The target was the proteolytic subunit of an ATP-dependent Clp protease from Planctomycetota. Its site comprised a long loop, the helix that follows it, and neighbouring strands and loops.

Target sequence: MSRSKIHAGPRVPRSRPAEPKEREEDWEIVLNGELDEKSQDLAQRLMELPRRSRGTIFFDSCGGSAFVGLALASLIRLRGLKADGVVAGECSSAALLPFAACERRFVTPHSTLLFHPLRWQSEESVRLEEAAEWARHFQILENDMDALLVRFLGCPAETITRWTRPGRFVSGQELVEAGIARTVTLFDGDLWAQIGKS

Starting minibinder (85 residues): GEPPPEMKRDPNAIVVSLRIDDQGRLRITATYDAPGRTESASVAFDPDNPEPGTHELIFRDEERDRDVTVTVTLDEDGNLTITTN

The two are predicted to dock like this:
């Protein structure tokens, strides 16, 4: 069950103050729960952040609607957000899109990600011909989403295909081995101490 | 040190996807995702020459000593139903 989001207020850097070397506190938000039509709070939260600002997104999501995932990824990229994405628990399915859209990506030894094809969710019986037409449509969308993941992650396309079809859990270590993310630990200080802020 | 397996998320999620395969058939694939392994099974129907029938795609959940079954039914009227139990 998806839960309420944690408030993250925007942090506004001081424009042209006395010294540009100082930085305002970076924003922190959590992307948690199921990505569905009720997830418009997350999109609104991203819209409230200053353009081109830096911050951290902690991921703990099982995924949901691919279009919600795409919208969040689009907002991250089109607003120029310099996001550090951290898989705090799970980052699965549609949540992979906004995670992939982050500028820098981090996992812990305990992070788990699930890659899988777009899911069919049939509410009742449908005619075979109708299901076939939906399958054709979903293949186009899936190819677009896979290509987007490849481009965001900067990895070979066959890596995404291998993980997504038929689908599998991928460990944080596997992401690191693929060159997609870096490891942080729960025992070596906070995130900035481990990766160097900025 | 990894936690014991019983502390992980429930590995019994079944994902059903639909695709048009290389022969133009509607292929229904069920994927059973467990830590350390992934199993899949599929059935296909030709939309231009459908054959009614019931197909059971069976996966073994060894941790709970039970089967998870995805049942795919195409009836004589051409209606497709997919259920998991």
């Amino acid at each position: 069950m998806s839960r309420s989001k944690i408030h993250a207020g925007p942090r506004v850097p001081r424009s042209r103050p006395a010294e540009p070397k100082e930085r305002e506190e970076d924003w922190e938000i959590v992307l948690n729960g199921e990505l569905d039509e009720k997830s418009q709070d997350l999109a609104q939260r991203l819209m409230e952040l200053p353009r081109r600002s830096r911050g951290t997104i902690f991921f703990d999501s099982c995924g949901g609607s691919a279009f919600v995932g795409l919208a969040l990824a689009s907002l991250i990229r089109l607003r120029g957000l310099k996001a550090d994405g951290v898989v705090a628990g799970e980052c699965s399915s549609a949540a992979l899109l906004p995670f992939a859209a982050c500028e820098r990506r981090f996992v812990t030894p305990h992070s788990t990600l699930l890659f899988h094809p777009l899911r069919w969710q049939s509410e009742e019986s449908v005619r075979l011909e109708e299901a076939a037409e939906w399958a054709r449509h979903f293949q186009i969308l899936e190819n677009d989403m896979d290509a987007l993941l490849v481009r965001f992650l900067g990895c070979p396309a066959e890596t995404i295909t291998r993980w997504t079809r038929p689908g599998r859990f991928v460990s944080g270590q596997e992401l690191v081995e693929a060159g997609i993310a870096r490891t942080v630990t729960l025992f070596d200080g906070d995130l900035w101490a481990q990766i160097g802020k900025s | 040190g990894e936690p014991p397996p019983e502390m992980k998320r429930d590995p019994n999620a079944i994902v059903v996807s639909l695709r048009i395969d290389d022969q133009g058939r509607l292929r229904i694939t069920a994927t059973y995702d467990a830590p350390g392994r992934t199993e899949s099974a599929s059935v296909a129907f030709d939309p231009d020459n459908p054959e009614p029938g019931t197909h059971e795609l069976i996966f073994r959940d060894e941790e709970r000593d039970r089967d998870v079954t995805v049942t795919v039914t195409l009836d004589e009227d051409g209606n497709l139903t997919i259920t998991t139990n």

All structures and outcomes below were computed, and binding was never measured. In the starting model, binder strands 1 and 6 formed backbone hydrogen bonds with target W120, V126 and L128, while nonpolar side chains met the helix. Each step was compared with the parent, the best design up to that point. Mutations always refer to the binder.

## Step 1: S17->T

S17, in strand 1, grazed target L118 and W120. The S17->T variant's predicted grip was no tighter or looser than before, and the parent was kept. Threonine rested against target P117, apparently too small a gain to matter.

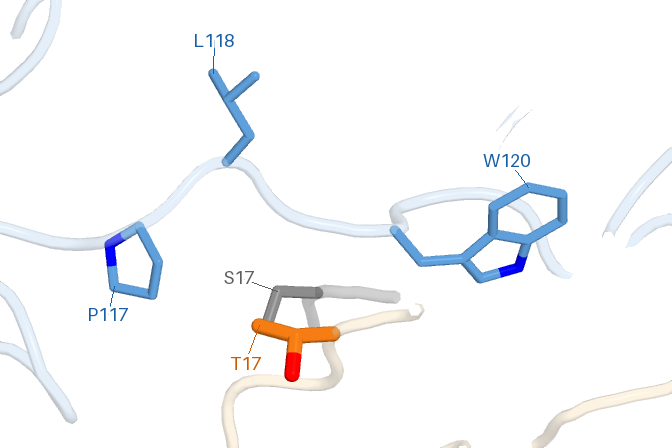
S17->T near target P117, L118 and W120, with the old side chain gray, the new one orange and target residues blue. Here and below, any dashes link polar atoms that lie close in one sampled model; some don't hold up in repeat predictions, and the text doesn't count them.

## Step 2: A34->L and N79->Y

A34, in strand 2, had no stable target contact, and N79, in strand 6, brushed target S125, V126 and R127. With both mutations, modelled binding stayed where it was, and neither was retained. L34 found no partner, while Y79 lay more fully against the same loop residues without evident benefit.

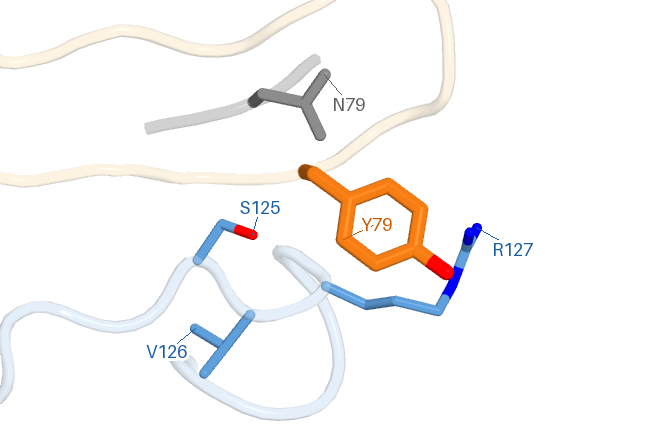
N79->Y beside target S125, V126 and R127.

## Step 3: L26->K

L26, in strand 2, sat against target helix residues L128, A131 and A132. For the L26->K variant, predicted binding deteriorated sharply, and the mutation was dropped. The binder could not be placed reliably, probably because this nonpolar patch offered nothing to offset burying a charge.

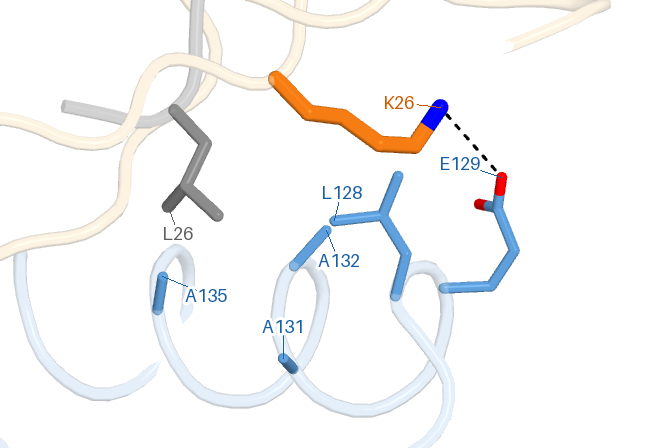
L26->K near target L128, E129, A131, A132 and A135.

## Step 4: N79->L

Binder N79 lightly touched target S125, V126 and R127. The N79->L variant's computed grip matched that of the parent, which was kept. Leucine fitted more closely against those residues, and binder T81 gained a hydrogen bond to target S125. As with tyrosine, fuller contact here seemed to add little.

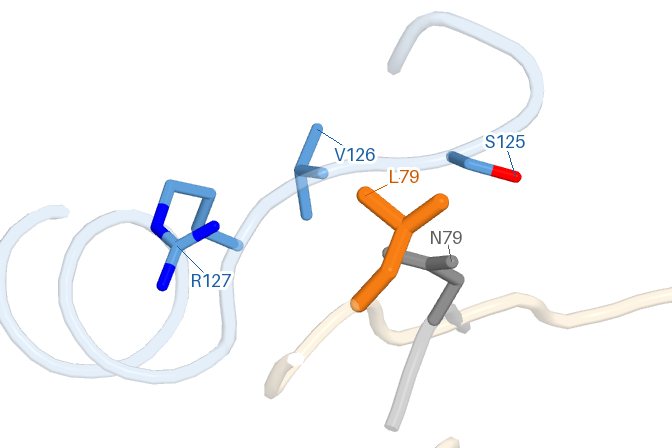
N79->L beside target S125, V126 and R127.

## Step 5: E2->P

E2, in the N-terminal loop, made no lasting contact with the target. With E2->P, predicted binding got better, and the variant became the parent. Proline lay against target W134, and binder E6, V16 and T83 gained packing with target Q121, W120 and E123, respectively. The proline ring plausibly suited the aromatic surface and stiffened the loop.

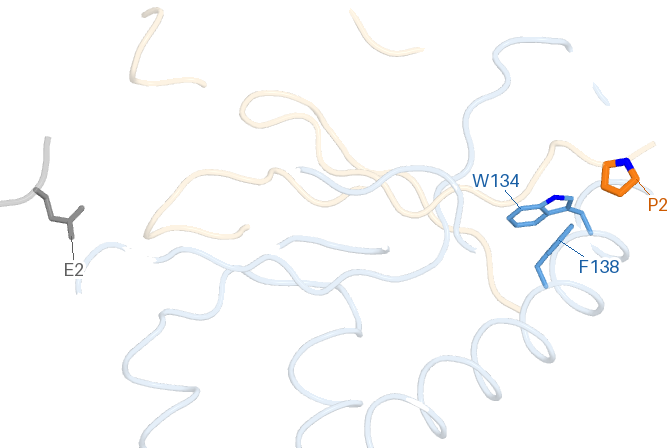
E2->P near target W134 and F138, with the old binder superposed on the new pose.

## Step 6: V16->F and T81->D

V16, in strand 1, held target W120 through both packing and backbone hydrogen bonding, while T81, in strand 6, skimmed target E123 and S125. For this variant, modelled binding deteriorated, and the parent stood. F16 kept the backbone bond but lost the packing, and D81 remained peripheral. Elsewhere, binder D33 gained a salt bridge to target R119 and the N-terminal loop lost some contacts. An oversized ring or a negative charge near target E123 could have been responsible, but neither mutation was tested alone.

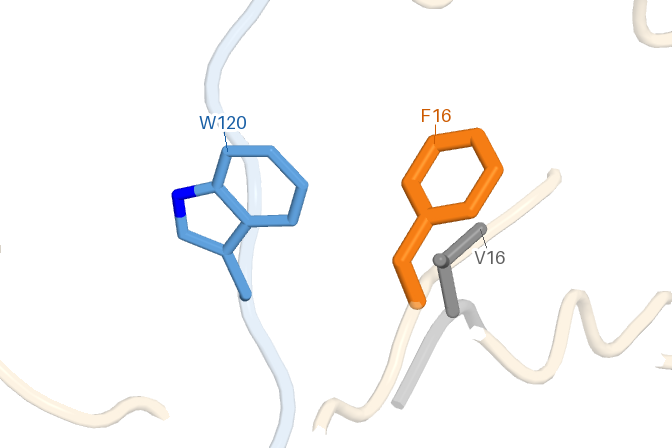
V16->F beside target W120.

## Step 7: P2->I and P3->L

In the N-terminal loop, P2 touched target W134, while P3 lay against target W120, S122 and W134 and hydrogen-bonded to W134 through its backbone. The variant's predicted grip was far looser, and it was discarded. No dependable pose emerged. The prolines may have held the loop in shape against the tryptophans, although their separate roles were unresolved.

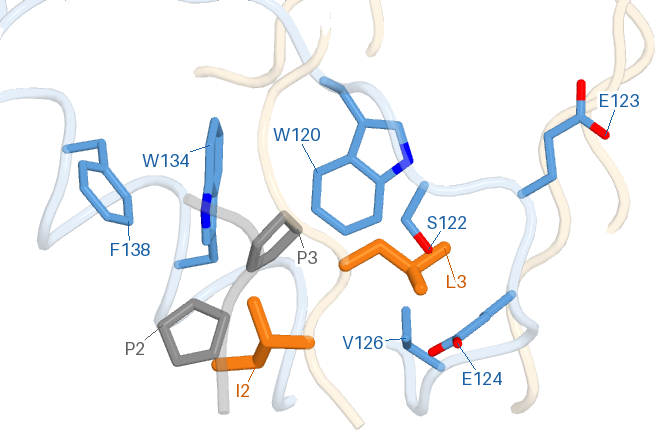
P2->I and P3->L near target W120, S122 and W134, with the variant superposed on the earlier design's pose.

## Step 8: P47->L and I82->R

Loop residue P47 just reached target L128 and A132, and I82, in strand 6, leaned on target W120. With this pair, computed binding got better, and both mutations were carried forward. L47 settled against target L128 and A132. R82 kept the W120 contact and added hydrogen bonds to the target backbone at W120 and Q121, while binder I28 also came against W120. Better nonpolar coverage of the helix, the new hydrogen bonds, or both could explain the gain.

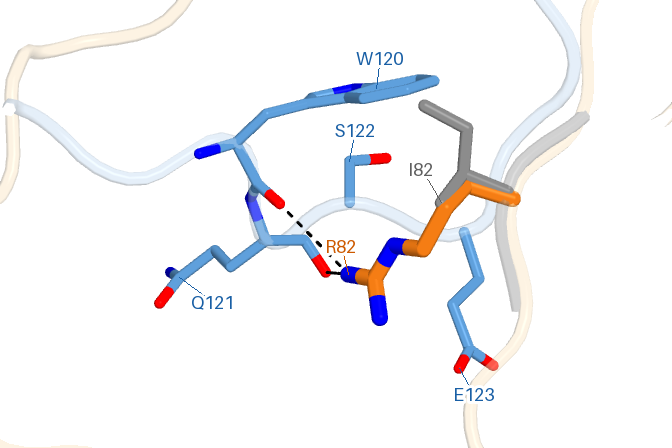
I82->R near target W120, Q121, S122 and E123.

## Step 9: K8->T and L18->K

Loop residue K8 formed a salt bridge with target E34, touched target C62, G63 and G64, and made a backbone hydrogen bond to target H116. L18, in strand 1, nestled among target W120, W134 and A135. For this variant, binding was predicted to deteriorate, and the parent was kept. T8 had no stable contact, K18 retained only target A135, and strand 6 lost contacts with target Q121 and E123. Placing a charge in the nonpolar cluster was a plausible cause, though it was not separated from the loss of K8.

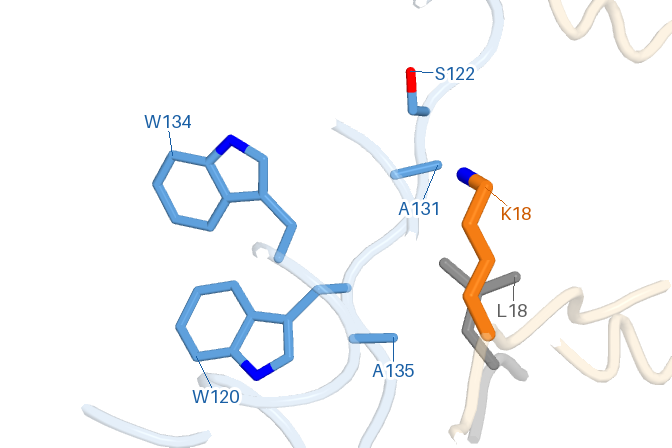
L18->K near target W120, W134 and A135.

## Step 10: R9->H and L80->V

Loop residue R9 touched target C62, E90, L114 and F169, with a salt bridge to E90 and a backbone bond to C62. L80, in strand 6, met target W120 and paired with the backbone of target V126. With these mutations, predicted binding stayed where it was, and neither was adopted. H9 made no steady contact, whereas V80 preserved both interactions and added packing against V126. Either the arginine was dispensable or the valine compensated.

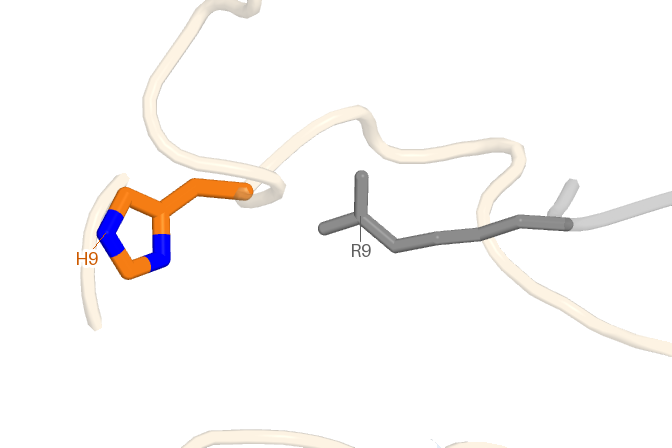
R9->H with the old binder superposed on the new pose and no target residue near enough to draw.

## Step 11: D33->I

D33, in strand 2, lay against target L114, R168 and F169. The D33->I variant's modelled grip was far tighter, and it became the parent. Isoleucine kept those neighbours and added target G167, whose backbone gained a hydrogen bond from binder T38. Despite the nearby arginine, this patch appeared to behave as a hydrophobic surface, where a carboxylate would pay heavily for shedding water.

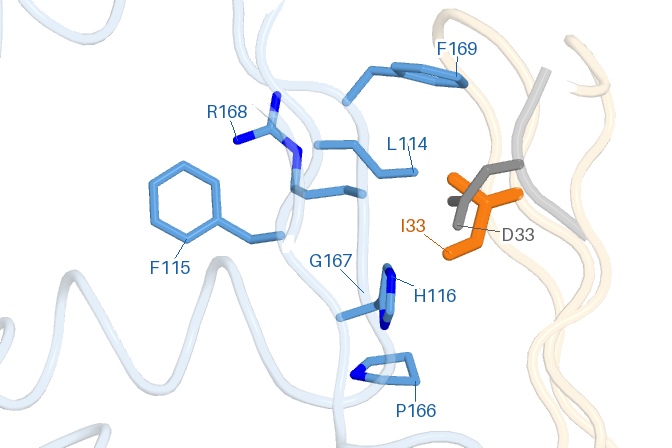
D33->I against target L114, G167, R168 and F169.

## Step 12: V15->W

V15, in strand 1, contacted target H116 and R119. For the V15->W variant, binding was expected to persist unchanged, and the parent remained. Tryptophan also reached target L114, and the N-terminal loop picked up contacts. These additions did not explain the flat result, but the position evidently had room for bulk.

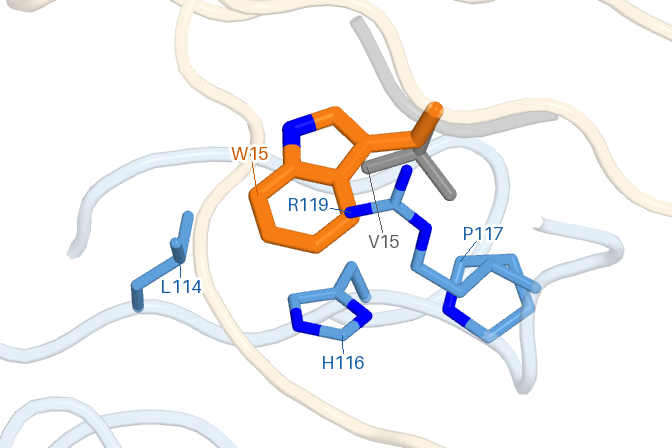
V15->W near target L114, H116, P117 and R119.

## Step 13: K8->D

In this parent, binder K8 no longer had a steady target contact. The K8->D variant's predicted grip was neither tighter nor looser, and the mutation was not kept. Aspartate formed a salt bridge with target R119, perhaps worth little on a loop whose contacts shifted between models.

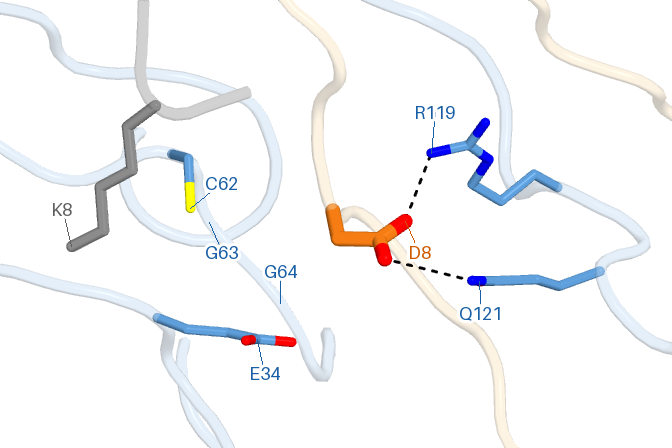
K8->D with target E34, C62, R119 and Q121, the old binder superposed on the new pose.

## Step 14: D46->E and N79->Y

Loop residue D46 grazed target L128, and binder N79 still brushed target S125, V126 and R127. With both mutations, computed binding got much worse, and the parent was retained. The complex could not be modelled with confidence, so contacts offered no explanation. Tolerance of N79->Y in step 2 cast suspicion on D46->E or the combination, although the parent had changed since then.

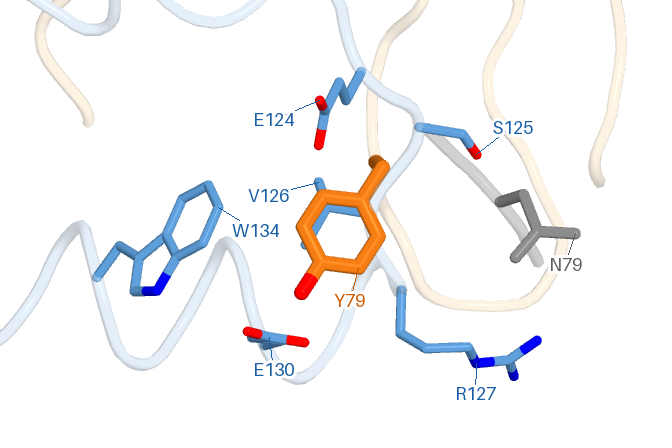
N79->Y near target S125, V126 and R127, with the variant superposed on the earlier design's pose.

## Step 15: R9->A

Binder R9 lay against target E90 and F169, forming a salt bridge with E90. For the R9->A variant, predicted binding persisted unchanged, and the parent was kept. Alanine touched target C62 and L114, and its backbone hydrogen-bonded to target C62 and S93. Together with step 10, this suggested that the salt bridge was not essential.

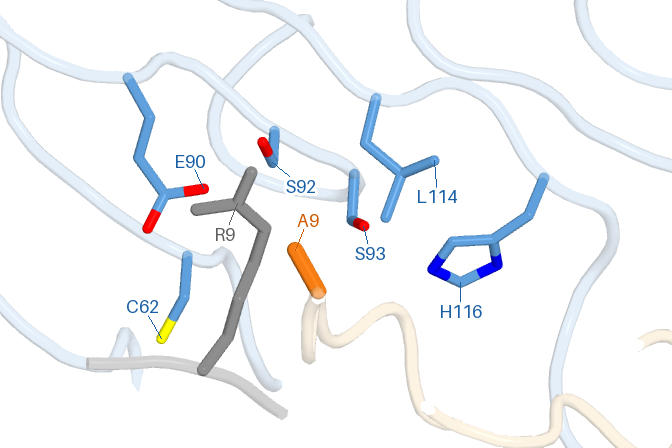
R9->A near target C62, E90, S93 and L114, with the old binder superposed on the new pose.

## Step 16: I28->W

I28, in strand 2, rested on target W120. The I28->W variant's modelled grip was looser, and the mutation was rejected. W28 made no stable target contact, binder L18 lost target W134, and binder R82 lost its packing and hydrogen bond with target W120. The large ring probably disturbed the fit of its neighbours.

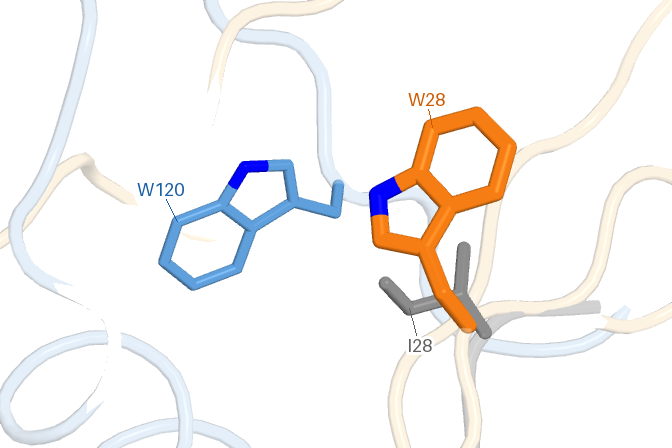
I28->W beside target W120.

## Final design and target preferences

The best design carried E2->P, D33->I, P47->L and I82->R. It was predicted to bind far better than the start, with a confidently modelled interface.

Final sequence: GPPPPEMKRDPNAIVVSLRIDDQGRLRITATYIAPGRTESASVAFDLDNPEPGTHELIFRDEERDRDVTVTVTLDEDGNLTRTTN

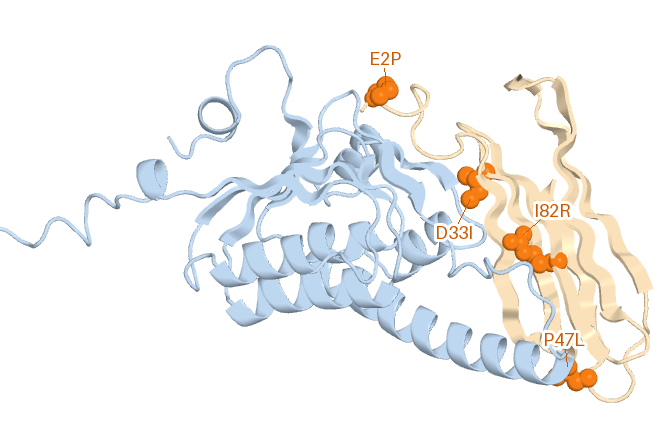
The final complex, with the target pale blue, the binder pale orange and side chains differing from the start as orange spheres.

The predictions favored a binder that paired its backbone with the target's long loop and helix start, through V16, G78 and L80, and covered three nonpolar patches. Binder L26 and L47, with I20, F45, P50 and L74, covered the target helix around L128 and A132. Medium-sized aliphatic residues at binder 18 and 28 suited target W120, alongside R82, which combined packing with hydrogen bonds. At binder 33, isoleucine was strongly preferred to aspartate against target L114 and F169. Proline was favored at binder 2, although its W134 contact was not evident in the final model.

The predictions disfavored lysine at binder 26 and tryptophan at 28. Less certainly, because those mutations came in pairs, they argued against charge at 18 or 81, bulk at 16, glutamate at 46, and replacing P2 and P3. Extra contact at binder 15, 17 or 79 and salt bridges from 8 or 9 brought no evident predicted gain, leaving well-fitted nonpolar side chains on the three patches as the clearest preference.